Nanobody changes at a lysine-bearing face of GroES

A lysine on a strand of the target, the co-chaperonin GroES from the Terrabacteria group, offered both a positive tip for pairing and a hydrocarbon stem for packing. Around it lay a mixture of charged and nonpolar side chains. All structures and binding outcomes here were predicted by computer, and none was measured.

Target sequence: MIRPLEDYVVLSVKKEEKTTVSGIILATEDKDKPAMGKVISIGPKVENIKVNDEVIYQSYAGTKVKLDEVEYLLVQSKNILAIVEK

Starting nanobody, 125 residues: QVQLQESGGGLVQAGGSLRLSCAASGGTYPIYVMGWFRQAPGKEREFVAASDWSRGKTYYADSVRGRFTISRDNAKNTVYLEMNSLKPEDTAVYYCAAVDVPIPDPSSEEFYDFWGQGTQVTVSS

A model of the two together, with the target as the first chain:
Amino acid sequence: MIRPLEDYVVLSVKKEEKTTVSGIILATEDKDKPAMGKVISIGPKVENIKVNDEVIYQSYAGTKVKLDEVEYLLVQSKNILAIVEK
Amino acid sequence: QVQLQESGGGLVQAGGSLRLSCAASGGTYPIYVMGWFRQAPGKEREFVAASDWSRGKTYYADSVRGRFTISRDNAKNTVYLEMNSLKPEDTAVYYCAAVDVPIPDPSSEEFYDFWGQGTQVTVSS
Repeated sequence: MIRPLEDYVVLSVKKEEKTTVSGIILATEDKDKPAMGKVISIGPKVENIKVNDEVIYQSYAGTKVKLDEVEYLLVQSKNILAIVEK
Repeated sequence: QVQLQESGGGLVQAGGSLRLSCAASGGTYPIYVMGWFRQAPGKEREFVAASDWSRGKTYYADSVRGRFTISRDNAKNTVYLEMNSLKPEDTAVYYCAAVDVPIPDPSSEEFYDFWGQGTQVTVSS
């Protein structure tokens, strides 16, 4: 499993149900639309975010990493905009 | 929001078999991991089995390996637990659990977001 350094957070995100039919899932989604993910692990400097939080993050932030056939997103906590309550 | 509905619990004699079902509904995304946990009276809830579609793998607790089989119908978002050679120690409330993203450890209940209400399995000696 990935153990993030500094203030990085590891997120798991679901893929869109409609993948590439229209090309809308292009890496060039330059919309500033928030995206949602589940916190899998947190770095030692992360504050106010816990494992299993559902978060809204900046949609173009972070680095994608594939490990064990699963794709994760490493993102700095500053790019996490909100925690979804309930 | 994903909702889970268990069925198939009941009373059975030792050595018998039961098949549990859990259907997921209400979600708009693939349900990546579906699994079963159980809780006997006075004990902590423990992992039983999981089907991890994101890795193409199934997982079993050591106490049920070889006796229980988990299978999945992705078209129906339904998971099944076929329980054979049941023992009185298998008596518990069985909970279906699910999560709609990949997770690092399907045996860890902390990663599952959606839970059913549970179905009672009672194995008499």

Numbering runs sequentially along each chain, without an antibody scheme. The nanobody's CDR3 loop covered that lysine, target Lys38, and reached target Met1, Ser12, Lys14, Ile40, Asn52 and Val70. From CDR2, Arg55 met target Val70 and Tyr72. Every change was made in the nanobody, and each candidate was built on and compared with the working design, the best one so far.

Val99Tyr/Pro102Asn altered CDR3, where Val99 rested on target Lys38 and Pro102 lay against target Val70 while making a backbone hydrogen bond to target Ser12. The result was a large predicted loss, and the model could not place the nanobody reliably. Crowding by tyrosine or a loop loosened without proline may have been responsible.

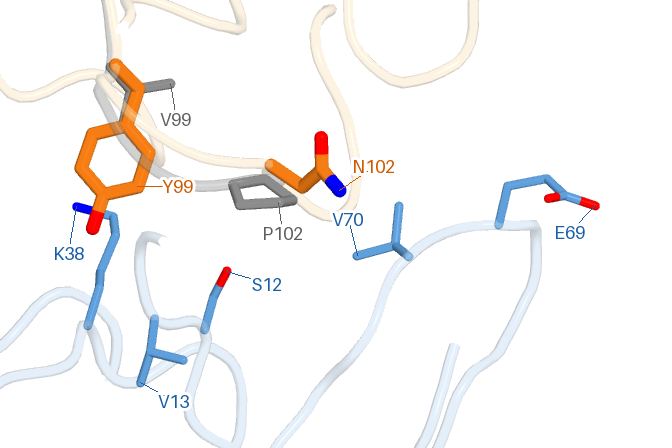
Pro102Asn/Val99Tyr overlaid on the earlier pose near target Ser12, Lys38 and Val70, with old side chains gray, new ones orange and target residues blue. Each close-up shows one of several predicted models, with close polar atoms joined by dashes; the discussion ignores those that don't recur across predictions.

Val99Asp put an acid in place of the valine lying on target Lys38. This candidate was more likely to bind, by the model, and became the working design. Asp99 formed a salt bridge with the lysine, a charge match that probably explained the gain. Nanobody Tyr29 also settled on target Glu16 and nanobody Lys57 paired with target Asp68, although Asp100 stopped packing against target Lys14.

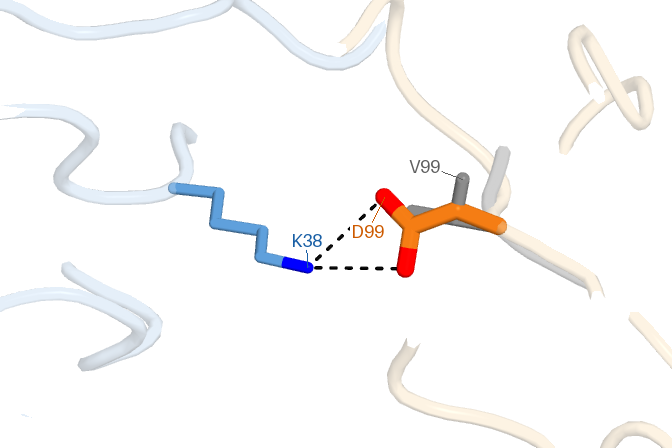
Val99Asp beside target Lys38.

Trp53Phe/Pro102Val combined a CDR2 position that had no lasting target contact with the proline at target Ser12 and Val70. A predicted loss followed. Phe53 made no stable contact either, and Val102 kept the proline's partners, but nanobody Arg55 and Lys57 lost their salt bridges to target Asp68. The effect seemed indirect, perhaps through loop shape.

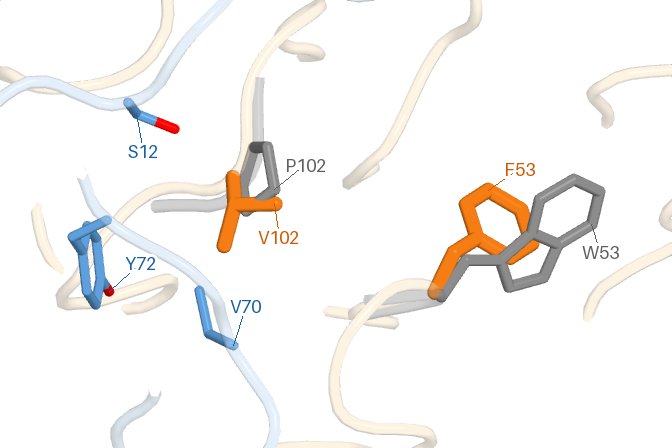
Pro102Val/Trp53Phe with target Ser12, Val70 and Tyr72.

Arg55Val/Pro102Gly replaced that proline and the CDR2 arginine, which held target Asp68 by both backbone and charge, leaned on Val70 and hydrogen-bonded to Tyr72. Binding became much less likely in the model, and no dependable pose emerged. Valine cannot make arginine's polar bonds and glycine makes a loop flexible, so either could have hurt.

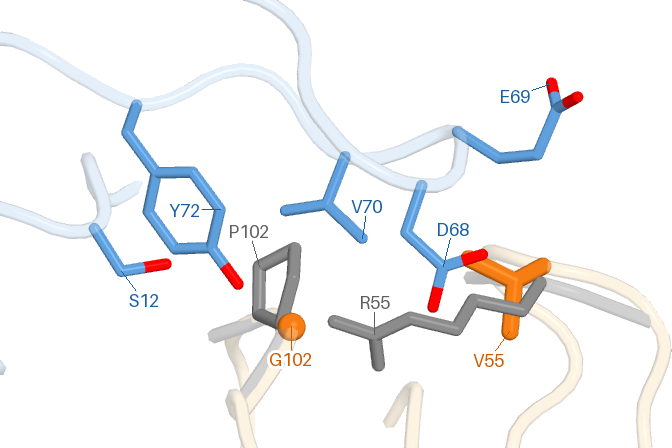
Arg55Val/Pro102Gly overlaid on the earlier pose near target Ser12, Asp68, Val70 and Tyr72.

Pro30Leu/Ser54Gln changed two residues at the rim: Pro30 in CDR1 grazed target Lys15, and Ser54 in CDR2 brushed target Glu69 and Val70. The predicted loss was large. Yet Leu30 made a backbone-to-backbone hydrogen bond with Lys15, while Gln54 bonded to the Glu69 backbone and packed against Val70. These added contacts did not explain the outcome.

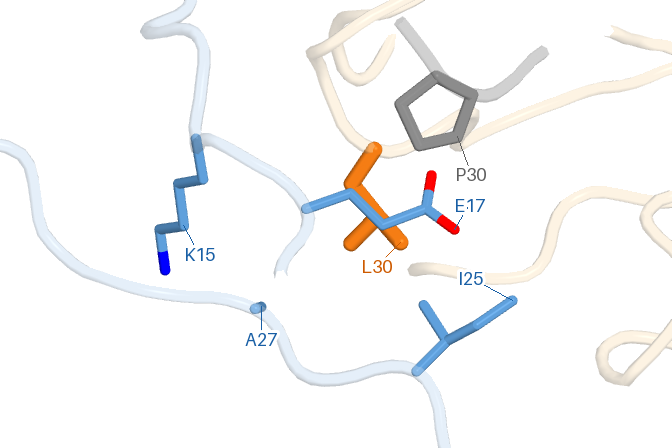
Pro30Leu near target Lys15 and Glu17.

Lys57Ser/Pro102Val exchanged the CDR2 lysine paired with target Asp68 and the proline over target Val70. The candidate was far less likely to bind, by the model. Val102 retained the proline's contacts, but Ser57 had no steady partner, the nanobody shifted, and its Arg55 lost the links to the target Asp68 and Tyr72 side chains. A weakened CDR2 hold was a plausible cause.

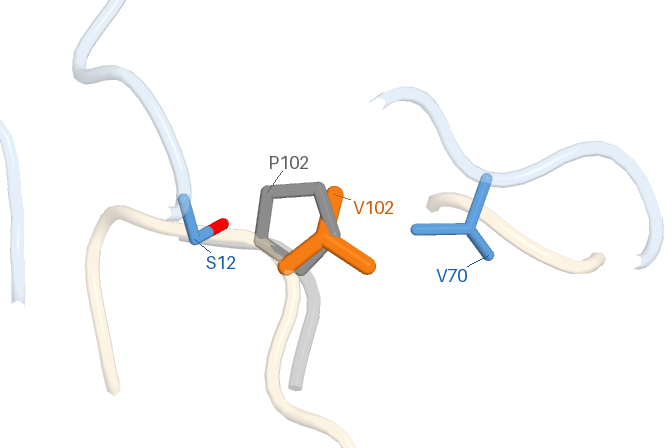
Pro102Val with target Ser12 and Val70.

Lys57Leu/Pro104Phe altered the same partner of target Asp68, along with a CDR3 proline that sat on target Met1 and Ile40. This brought a large predicted loss and an uncertain placement. Leucine offered the acid no charge, and phenylalanine may have been too bulky for the nonpolar patch.

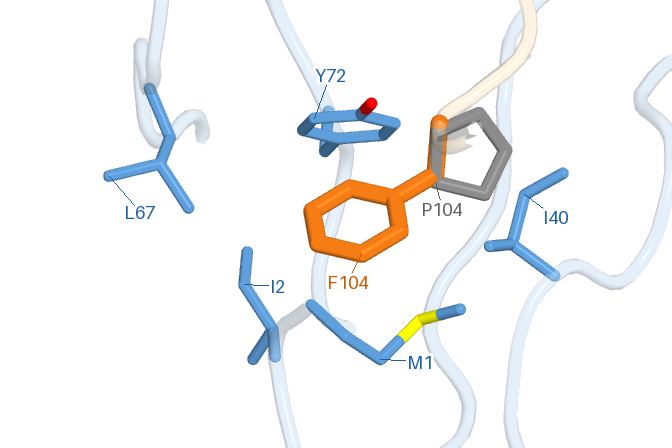
Pro104Phe overlaid on the earlier pose near target Met1 and Ile40.

Tyr32Phe/Ser54Phe took hydroxyls from a CDR1 residue skimming target Lys15 and from the serine near target Glu69 and Val70. The model judged binding much less likely and found no reliable arrangement. A large nonpolar ring beside Glu69 might have fitted poorly, though the two changes were not separated.

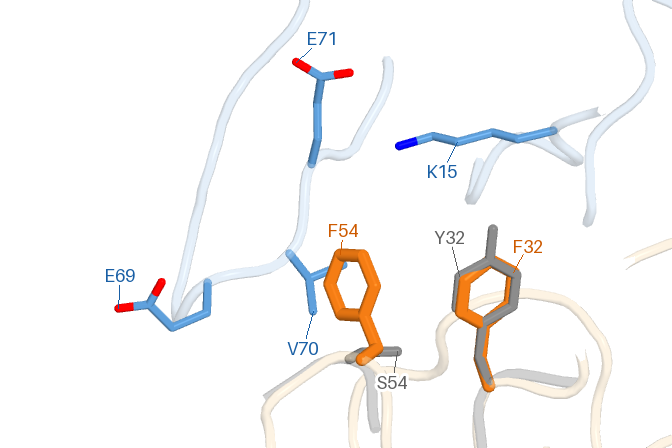
Ser54Phe/Tyr32Phe overlaid on the earlier pose near target Lys15, Glu69 and Val70.

Val101Pro/Phe111Trp fell in CDR3. Val101 nestled among target Ser12, Lys14 and Lys38, while Phe111 touched target Met1 and made a backbone hydrogen bond to Lys38. The outcome was a large predicted loss, with no trustworthy pose. Proline may have bent the loop unfavorably, or tryptophan may have lacked room.

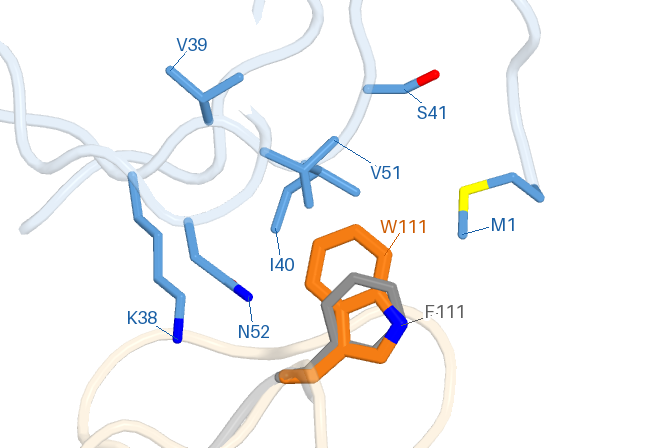
Phe111Trp overlaid on the earlier pose near target Met1, Lys38 and Ile40.

Arg55Lys/Tyr112Phe made conservative swaps at the arginine engaging target Asp68, Val70 and Tyr72 and at a CDR3 tyrosine just reaching target Lys38. By the model, this candidate was less likely to bind. Phe112 stayed marginal, Lys55 kept only the Val70 packing, and nanobody Lys57 let go of Asp68. Positive charge alone apparently could not replace arginine's broad hydrogen-bonding head.

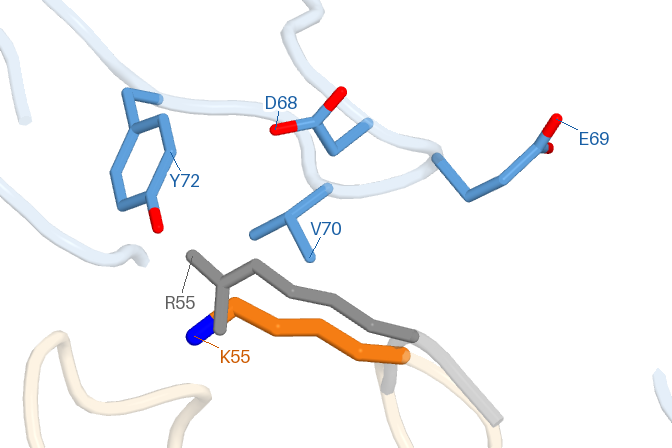
Arg55Lys with target Asp68, Val70 and Tyr72.

Tyr32Trp/Ser54Asn returned to the light contacts with target Lys15 and with target Glu69 and Val70. The pair gave a predicted gain and was carried forward. Trp32 had no persistent target contact, whereas Asn54 hydrogen-bonded to the Glu69 backbone. Nanobody Asp100 and Asp113 gained packing on target Lys14 and Lys38, respectively, while Arg55 left target Val70 and Tyr72 and Lys57 left target Asp68. The new hydrogen bond may have helped, but Gln54 had made one too in a losing candidate.

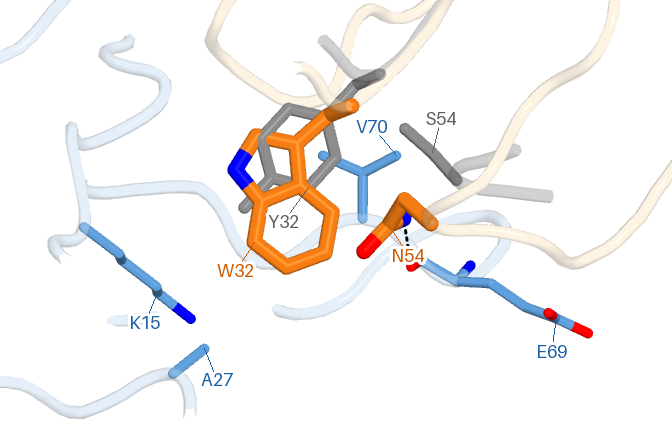
Ser54Asn/Tyr32Trp with target Lys15, Glu69 and Val70.

Pro30Tyr/Asn54Ser changed the proline now resting on target Glu16 and Glu17 and the asparagine bonded to target Glu69. Predicted binding fell sharply, and the pose was unresolved. Tyrosine may have crowded the glutamates, and the shorter serine may have missed the target backbone.

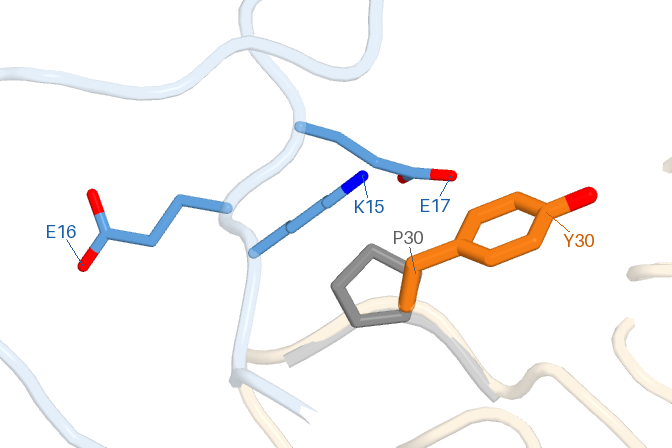
Pro30Tyr overlaid on the earlier pose near target Glu16 and Glu17.

Asp100Asn/Pro102Val replaced the CDR3 acid that packed and paired with target Lys14, plus the proline at target Ser12 and Val70. A large predicted loss resulted. Val102 preserved those contacts, but Asn100 made only a hydrogen bond to Lys14, and nanobody Arg55 lost its salt bridge to target Asp68. Weaker charge pairing probably contributed.

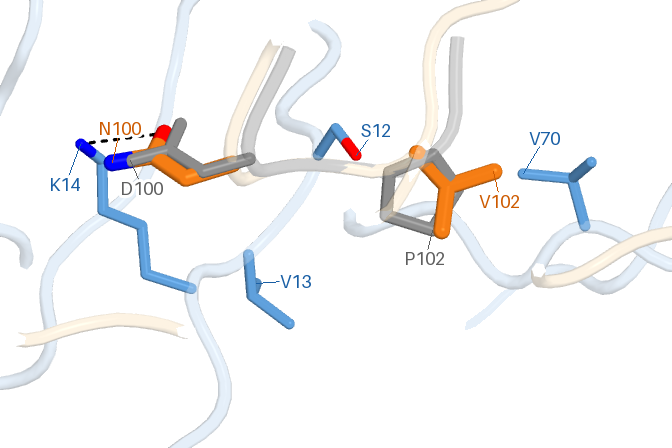
Pro102Val/Asp100Asn with target Ser12, Lys14 and Val70.

Trp32Tyr/Pro102Val joined the same proline change to a reversal at Trp32, which had no regular target partner. The model made this candidate far less likely to bind. Tyr32 grazed target Lys15 again and Val102 matched the proline's contacts, but nanobody Asn54 and Arg55 released target Glu69 and Asp68. Either change might have disturbed how CDR2 was presented.

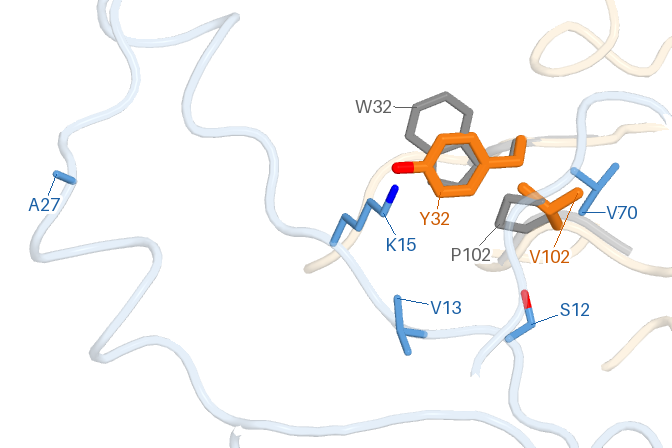
Pro102Val/Trp32Tyr with target Ser12, Lys15 and Val70.

Pro30Tyr, on its own, replaced the ring lying against target Glu16 and Glu17. The predicted loss was large, with no credible pose. This change was thus enough by itself, and together with the leucine candidate it suggested that CDR1 needed proline's compactness or rigidity here.

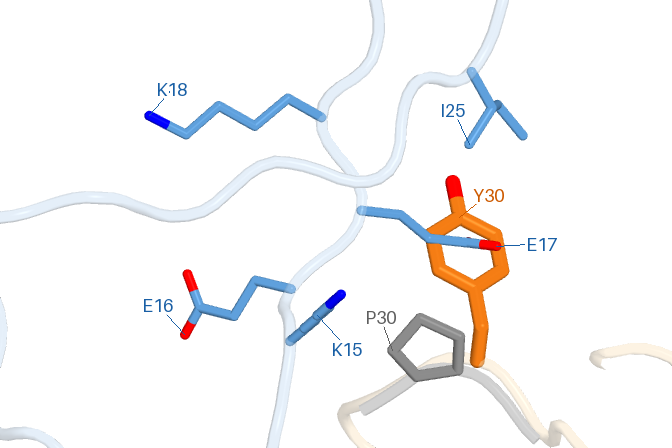
Pro30Tyr overlaid on the earlier pose near target Lys15, Glu16 and Glu17.

Asn54Ser/Pro102Val altered the partner of the target Glu69 backbone and the proline on target Val70. Binding was again much less likely, by the model. Ser54 found no stable contact, and nanobody Arg55 lost its hold on target Asp68, while Val102 kept the local contacts. Every Pro102Val candidate had lost that Arg55 salt bridge, hinting that proline helped position the whole nanobody, though this change was never tried alone.

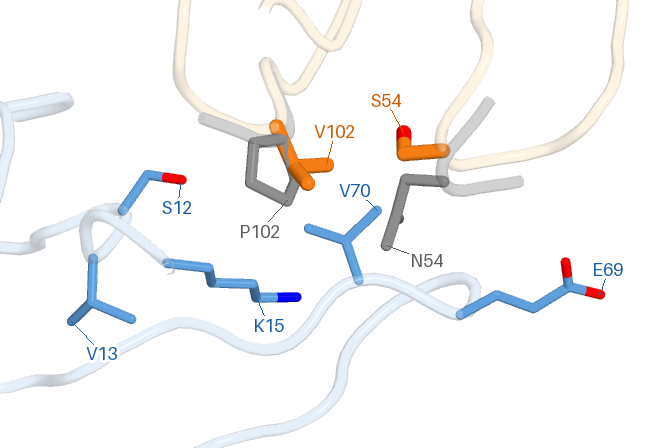
Pro102Val/Asn54Ser with target Ser12, Glu69 and Val70.

Thr28Gly removed a CDR1 side chain that only brushed target Glu16. It produced a large predicted loss and left the placement in doubt. So faint a contact hardly explained this, and glycine may instead have made the loop too mobile.

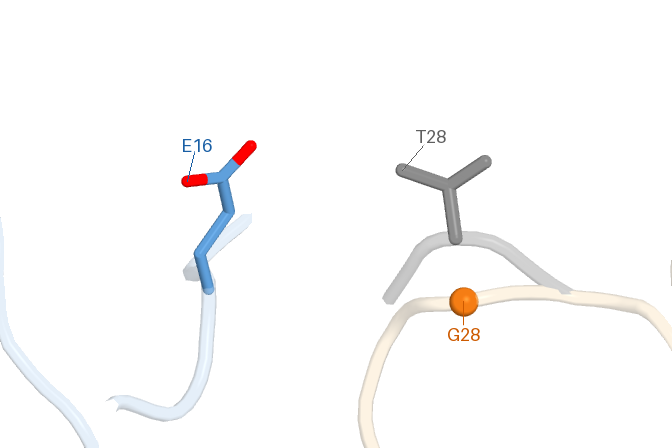
Thr28Gly overlaid on the earlier pose near target Glu16.

Thr28Arg/Asp99Val changed that threonine beside target Glu16 and the aspartate paired with target Lys38. The candidate was more likely to bind, by the model, and became the working design. Arg28 formed a salt bridge with Glu16, and Val99 returned to packing against Lys38. That lysine also lost its backbone bond from nanobody Phe111 and its packing with Asp113. Since Asp99 had earlier beaten valine, Arg28 was the likelier source of the gain, but it was not isolated.

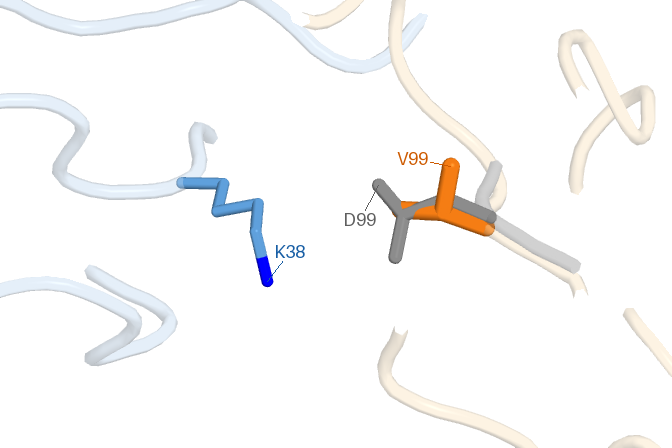
Asp99Val beside target Lys38.

Arg28Asn/Pro102Asn replaced the arginine paired with target Glu16 and the proline at target Ser12 and Val70. The model showed a large loss and could not settle on a pose. Asparagine lacks both arginine's charge and proline's backbone restraint, and either absence could have mattered.

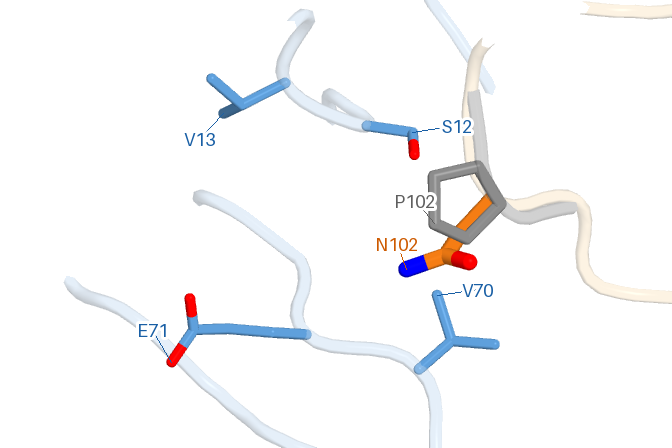
Pro102Asn overlaid on the earlier pose near target Ser12 and Val70.

The best design overall carried Thr28Arg/Tyr32Trp/Ser54Asn, with position 99 back at its original valine. By the model it was far more likely to bind than the starting nanobody, and its interface was predicted with confidence.

Final sequence: QVQLQESGGGLVQAGGSLRLSCAASGGRYPIWVMGWFRQAPGKEREFVAASDWNRGKTYYADSVRGRFTISRDNAKNTVYLEMNSLKPEDTAVYYCAAVDVPIPDPSSEEFYDFWGQGTQVTVSS

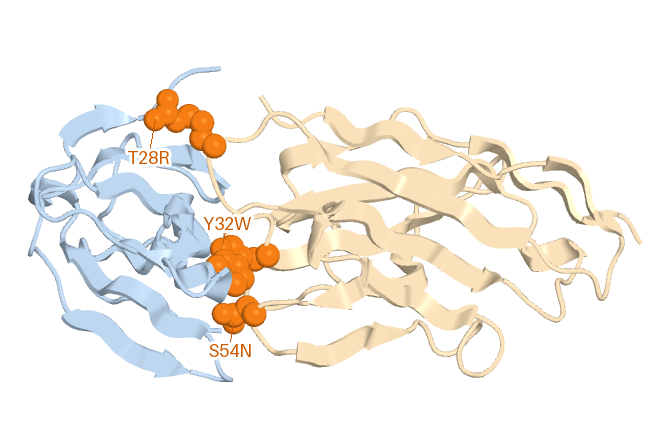
The final complex, with the target pale blue, the nanobody pale orange and side chains that differ from the start as orange spheres.

The predictions favored a binder that answered this target's charges: Arg28 for target Glu16, Arg55 for target Asp68, Asp100 for target Lys14 and Asp113 for target Lys38. Position 99 could meet Lys38 with either valine or aspartate, with aspartate ahead in the one direct comparison. Nanobody Asn54 and the Glu110 backbone supplied hydrogen bonds to the target Glu69 backbone and Asn52, respectively. Packing came from Tyr29 and Pro30 around target Glu16, Val101 between the target lysines, Pro102 on target Val70, and Pro104 and Phe111 on target Met1 and Ile40.

The predictions disfavored tyrosine at 30 and glycine at 28, each tested alone. On the weaker evidence of paired changes, they also argued against replacing Pro102 or Arg55, neutralizing Asp100, or putting larger aromatic rings at 54, 99, 104 or 111.